The target is a phasin family protein from an unclassified Paraburkholderia.

Target sequence: MSLDTIHESDSATGAAFACAVELIAAFEKTTALNLQALAAWLRGQHTVMDAMLSASSLAEVIELESLHRQATTRKVYAYWRRVEEIAVETCIGLLVPIPEAFGTIPGIVGGGD

Starting minibinder sequence: LEEIKKEKKQRKKNDKILKKVLKKVLKKGGLSGKEKKKIKLFMAVAKEFDFEDEDEAEKMLKKFLKN

The two are predicted to dock like this:
Amino acid sequence: MSLDTIHESDSATGAAFACAVELIAAFEKTTALNLQALAAWLRGQHTVMDAMLSASSLAEVIELESLHRQATTRKVYAYWRRVEEIAVETCIGLLVPIPEAFGTIPGIVGGGD
Amino acid sequence: LEEIKKEKKQRKKNDKILKKVLKKVLKKGGLSGKEKKKIKLFMAVAKEFDFEDEDEAEKMLKKFLKN
Repeated sequence: MSLDTIHESDSATGAAFACAVELIAAFEKTTALNLQALAAWLRGQHTVMDAMLSASSLAEVIELESLHRQATTRKVYAYWRRVEEIAVETCIGLLVPIPEAFGTIPGIVGGGD
Repeated sequence: LEEIKKEKKQRKKNDKILKKVLKKVLKKGGLSGKEKKKIKLFMAVAKEFDFEDEDEAEKMLKKFLKN
């Protein structure tokens, strides 16, 4: 067993740990996003119900529902945009650990450098 | 925690926009009791709406008041 093999094992372990840290961070961000989205949804439902109970005509109820639907649509798009951002951040964060881990595998033909 | 900070910042922006629109509408005067009630209902629901600017919020308020 060569010295390079021992060093390779330590380097691969470090890269695996860095990947795990990045994935845990992505999980934390996604969980926080989902909790915030649920809270916002529940708050929005309570607000709309209170407003509809205070409305004096069917026309007011219809317009409140239309406004609520528009607000919900915007929040859904913002949610998916944030999901996409987290995925991109995670992919970028993995660019260093993954190449380091694969650099220890003999016989893999990589691109330049 | 960062998601909470983002929501707080967005709500602050939204509240600032709604305050400006409300001030502008009230400055015109001539609001009936019915119109004041409609504005109250709009502001309650509009807190959950993420407006980009004051003009968007004013346009929606004026549409709501027409009905």

All structures and binding outcomes here are computed, not measured.

## Candidate 1

Does Glu7Asp, in the binder's first helix, damage binding to the target?

Prediction: It doesn't; modelled binding is stable. The shorter acid still rests against target Gln36 and trades a salt bridge with target Arg43 for a hydrogen bond to Gln36, perhaps an even exchange. The starting design remains the parent sequence.

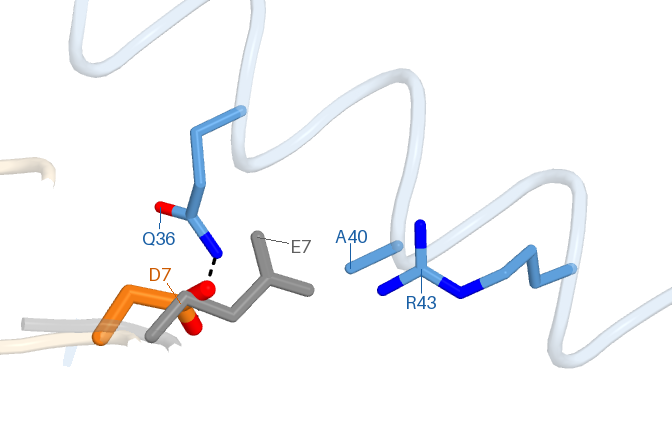
Glu7Asp near target Gln36, Ala40 and Arg43, with the old side chain gray, the new one orange and target residues blue. Each close-up shows one of several predicted models, with close polar atoms joined by dashes; only those that persist from model to model count as bonds in the text.

## Candidate 2

Would Glu56Gln, in the third helix, disrupt binding?

Prediction: Yes, binding is expected to weaken. Glu56 forms a salt bridge with target Arg74. Glutamine is similar in size but neutral, and cannot be placed reliably, suggesting that the charge matters. The parent stays.

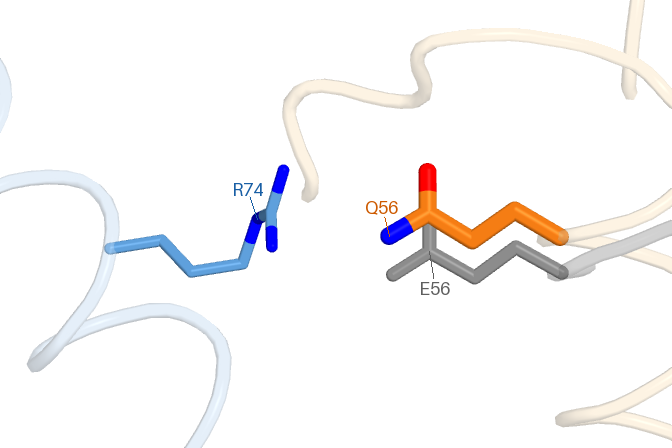
Glu56Gln beside target Arg74.

## Candidate 3

Does Lys6Arg/Ala44Lys bind less or more avidly than the parent sequence?

Prediction: More avidly. Arg6 keeps the salt bridge to target Glu85 and now lies against target Arg82, despite their like charges. In the second helix, Ala44 only grazed target Thr47, whereas the long, positive Lys44 pairs with target Asp50, rests on Ala51 and hydrogen-bonds to Ser54. Either mutation could be responsible, and both are carried forward.

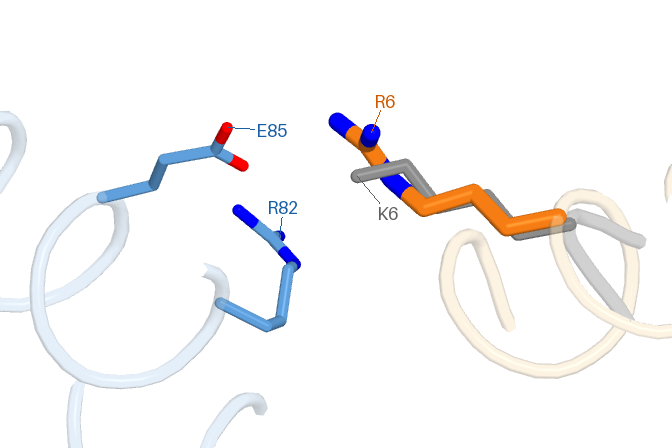
Lys6Arg with target Arg82 and Glu85.

## Candidate 4

If Glu56Asp were the only difference from the parent, would binding remain the same?

Prediction: Yes, roughly. Aspartate preserves the salt bridge to target Arg74, so charge seems to matter more than length here. The parent keeps Glu56.

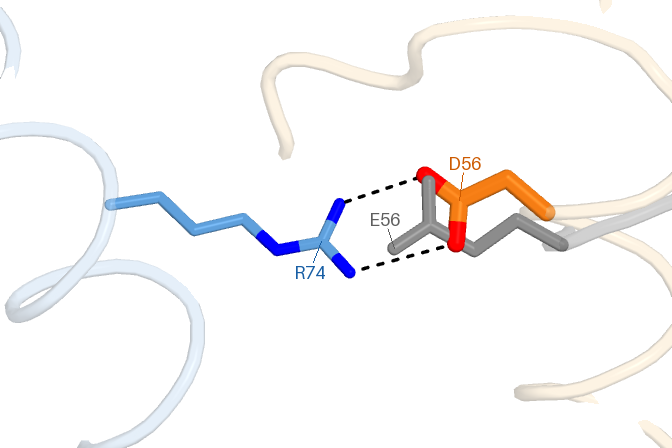
Glu56Asp beside target Arg74.

## Candidate 5

What verdict would you give Glu56Arg?

Prediction: Unfavourable; computed binding falls sharply. A positive side chain replaces the acidic partner of target Arg74, and no dependable pose emerges. Repulsion would explain why this fares worse than neutral glutamine. The mutation is dropped.

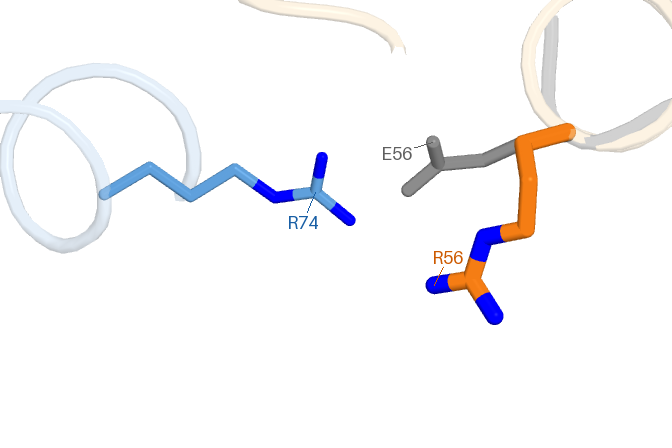
Glu56Arg, overlaid on the earlier design's pose, beside target Arg74.

## Candidate 6

Were the binder to carry Lys37Arg/Phe49Val, how would it fare?

Prediction: Likely better than the parent. Lys37, in the second helix, only brushes target Ser54 and Ser56. Arginine's broad, charged tip hydrogen-bonds to Ser56 and the Ser54 backbone, and forms a salt bridge with target Glu60. In the following loop, the smaller Val49 still touches target Leu67, Ala71 and Arg74, while Gln70 now meets binder Met60 instead. The credit cannot be divided, and both mutations join the parent.

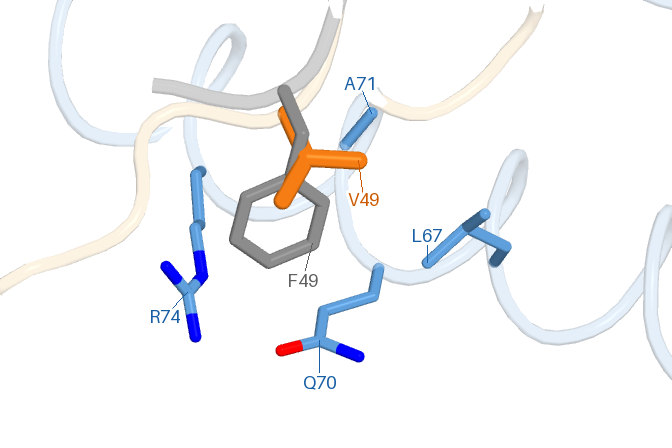
Phe49Val among target Leu67, Gln70, Ala71 and Arg74.

## Candidate 7

Assess whether Phe42Met/Glu48Gln, both in the second helix, damages binding.

Prediction: It does; modelled binding suffers. Met42 touches target Leu67 as phenylalanine did. Gln48 gains contacts with target Thr47 and Lys75 but loses the salt bridge to Arg43, as does binder Glu7. Leaving Arg43 unpaired is a plausible cause, though methionine may contribute. Neither mutation is kept.

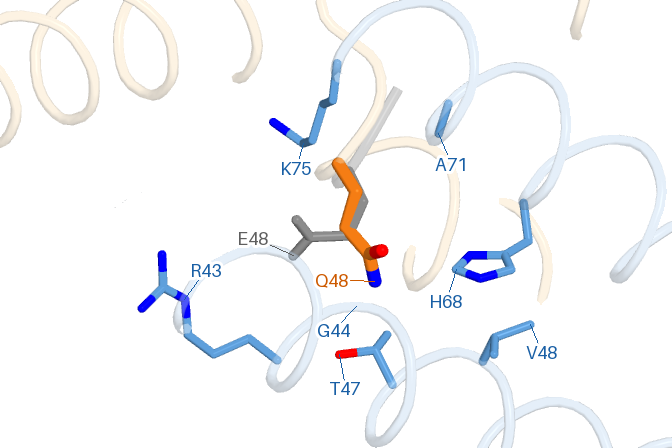
Glu48Gln with target Arg43, Gly44, Thr47, Val48, His68, Ala71 and Lys75.

## Candidate 8

Would Lys44Ala/Glu48Gln disrupt binding?

Prediction: Yes, binding is expected to drop. Alanine is too short to touch target Ala51 and cannot pair with target Asp50, while Gln48 again gives up Arg43. Either lost salt bridge could be to blame. The parent stands.

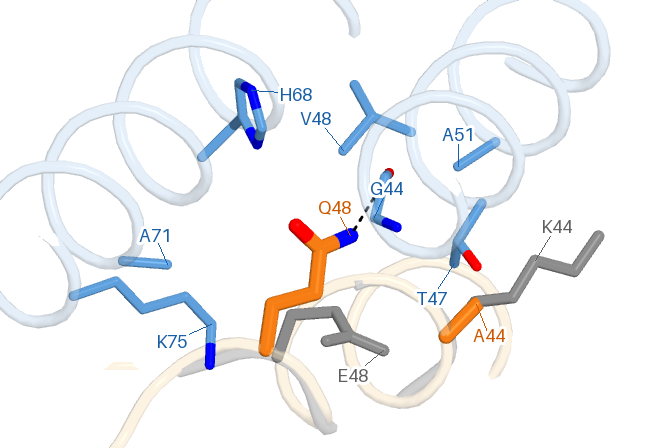
Lys44Ala/Glu48Gln with target Gly44, Thr47, Val48, Ala51, His68, Ala71 and Lys75.

## Candidate 9

Does Arg37Leu/Glu56Arg bind less or more avidly than the parent?

Prediction: Far less avidly. Leucine cannot supply arginine's polar bonds to target Ser54, Ser56 and Glu60, and Arg56 again removes the acid facing target Arg74. Neither is placed with confidence. Glu56Arg alone was already very costly, so leucine's share is unknown. Both are discarded.

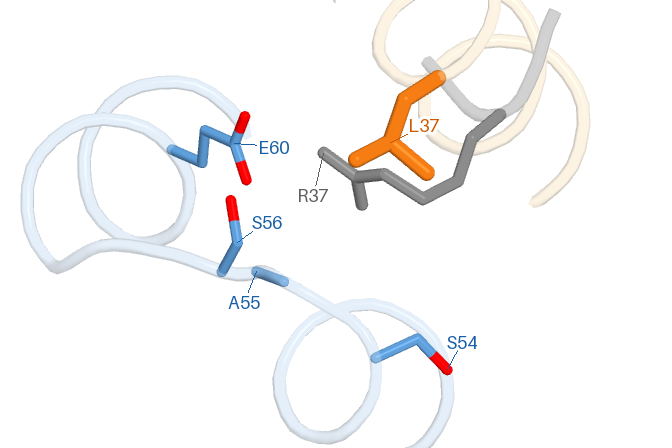
Arg37Leu near target Ser54, Ala55, Ser56 and Glu60.

## Candidate 10

If Arg37Ser/Glu48Tyr were the only change, would binding remain the same?

Prediction: No, it would decrease. The short Ser37 loses the bonds to target Ser54, Ser56 and Glu60. Tyr48 lies against target Arg43 and Thr47 but has no charge to pair with Arg43, which also loses its bridge to binder Glu7. Added packing apparently does not offset these losses, and the parent stays.

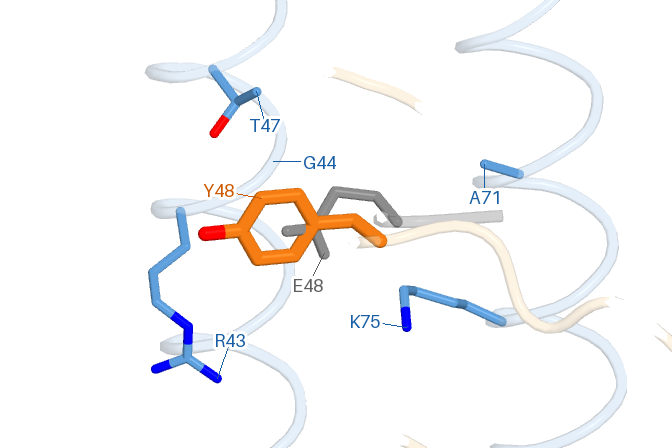
Glu48Tyr with target Arg43, Gly44, Thr47, Ala71 and Lys75.

## Candidate 11

What verdict would you give Arg11Glu/Leu41Asn?

Prediction: Unfavourable; computed binding goes down. Glu11 removes a like-charge pairing with target Arg43 but finds no lasting partner, and other first-helix contacts slip. In the second helix, Leu41 covers target Ala51 and Ala55; Asn41 keeps Ala51 and hydrogen-bonds to target Glu60. A polar amide may suit this nonpolar patch poorly, though its effect is not isolated. Neither is kept.

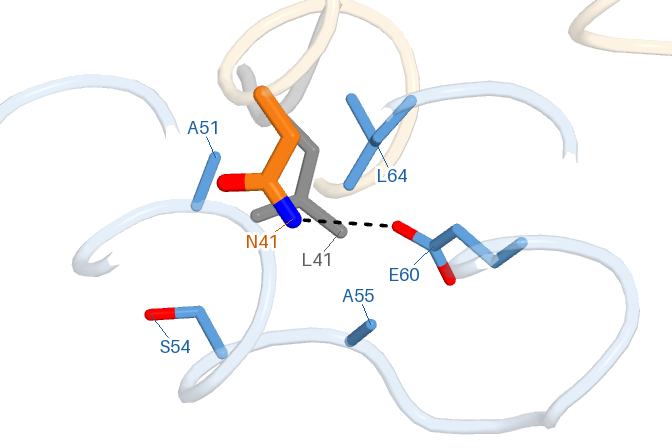
Leu41Asn with target Ala51, Ser54, Ala55, Glu60 and Leu64.

## Candidate 12

Were the binder to carry Arg6Thr/Lys63Ser, how would it fare?

Prediction: Likely worse than the parent. Arg6 rests on target Arg82, while third-helix Lys63 just skims target Glu63. Neither short replacement holds a contact. Arginine's packing may outweigh its repulsion, or the lysine's charge may help. The parent retains both.

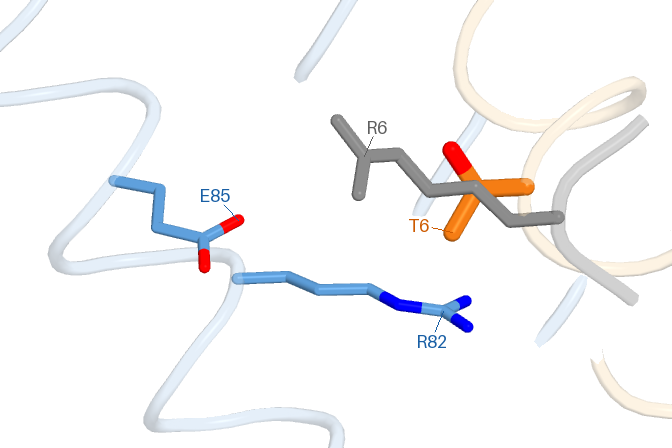
Arg6Thr near target Arg82 and Glu85.

## Candidate 13

Does Lys44Arg damage binding?

Prediction: It doesn't; modelled binding holds steady. Arginine maintains the salt bridge to target Asp50 and swaps contact with Ala51 for a hydrogen bond to Ser54. Either long, positive side chain seems to serve. Lys44 stays.

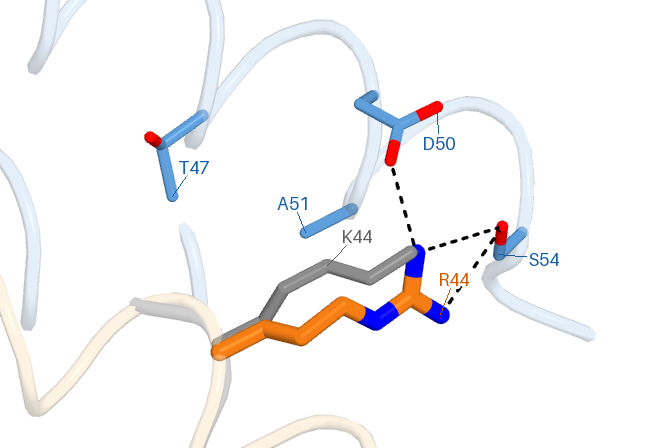
Lys44Arg with target Thr47, Asp50, Ala51 and Ser54.

## Candidate 14

Would Glu7Asp disrupt binding in the current parent?

Prediction: No, it is expected to enhance binding. Unlike in Candidate 1, aspartate retains the salt bridge to target Arg43 along with the hydrogen bond to Gln36. Binder Val45 also picks up target His68. Since Glu7 has the same partners in this parent, the contacts only partly explain the gain. Asp7 is carried forward.

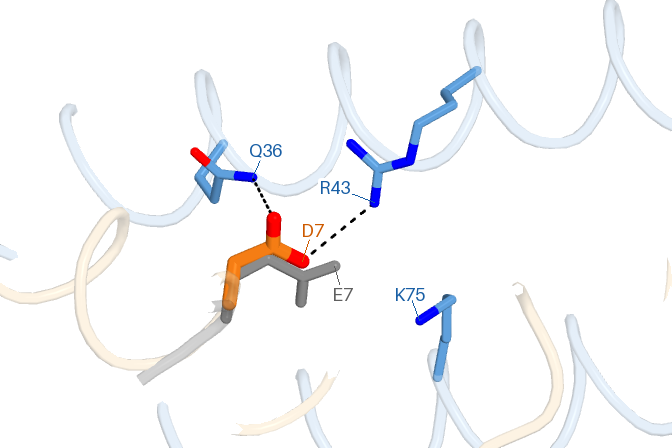
Glu7Asp with target Gln36, Arg43 and Lys75.

## Candidate 15

Does Asp50Pro, in the loop after the second helix, bind less or more avidly than the parent?

Prediction: Less avidly. Binder Asp50 makes a backbone hydrogen bond to target Arg74 and a salt bridge with Lys75. Proline, lacking both a charge and a backbone NH, merely leans on them. Binder Val49 also loses Arg74, so the rigid ring may distort the loop. Asp50 stays.

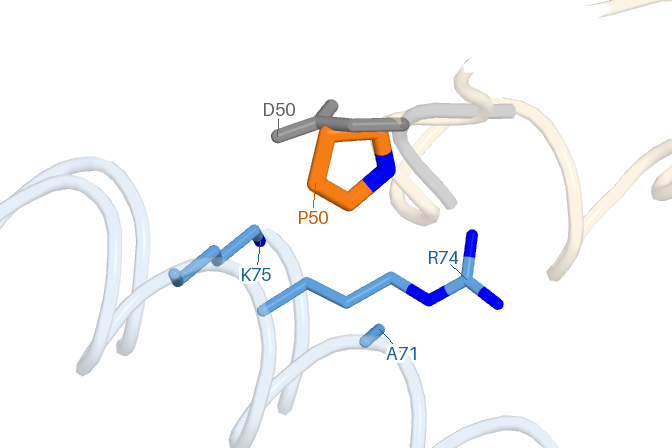
Asp50Pro near target Ala71, Arg74 and Lys75.

## Candidate 16

If Leu1Ser, at the binder's N-terminus, were the only difference, would binding remain the same?

Prediction: No, it would increase. Neither residue has a stable target contact. Binder Leu41 gains contacts with target Ala55, Glu60 and Leu64, but nothing directly links that to the mutation, so the cause is unclear. Ser1 is kept.

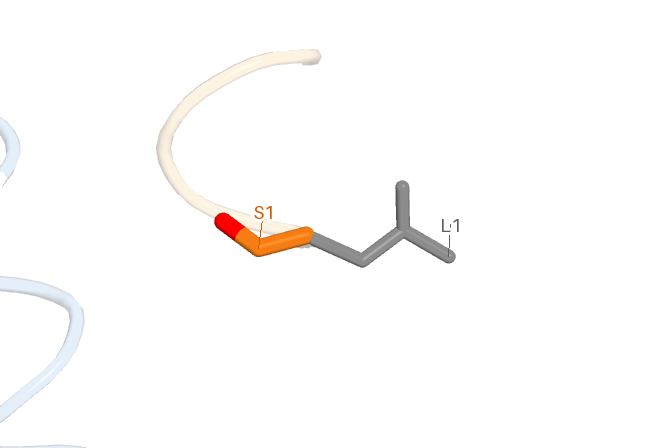
Leu1Ser, with no target residue near enough to draw.

## What the target wants

The best design carries Leu1Ser/Lys6Arg/Glu7Asp/Lys37Arg/Ala44Lys/Phe49Val. It has a confidently modelled interface and is predicted to bind far better than the starting design.

Final sequence: SEEIKRDKKQRKKNDKILKKVLKKVLKKGGLSGKEKRKIKLFMKVAKEVDFEDEDEAEKMLKKFLKN

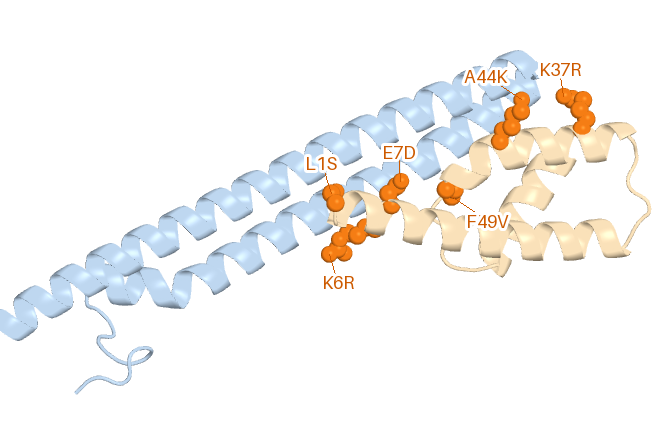
The final complex, with the target pale blue, the binder pale orange and side chains that differ from the start as orange spheres.

The predictions favour acids facing the target's basic residues. The clearest case is glutamate or aspartate at binder position 56, opposite target Arg74. Binder Asp50 serves target Lys75, Asp7 and Glu48 share target Arg43, and the untested Glu3 pairs with target Arg82.

They also favour long, positive side chains facing the target's acids: arginine at 37 for Glu60 and the nearby serines, and lysine or arginine at 44 for Asp50. Between these charged sites, binder Leu41, Phe42, Val45, Val49 and Phe64 cover a nonpolar stretch around target Ala51, Leu64, Leu67 and Ala71, although none was varied alone.

The models argue against a neutral amide or, above all, arginine at 56, and against proline at 50. Less firmly, because the mutations came in pairs, they discourage removing the charge at 48, shortening 6, 37 or 44, and making 41 polar. Like charges near the target need not be removed on sight, as the best design keeps both Arg6 and Arg11.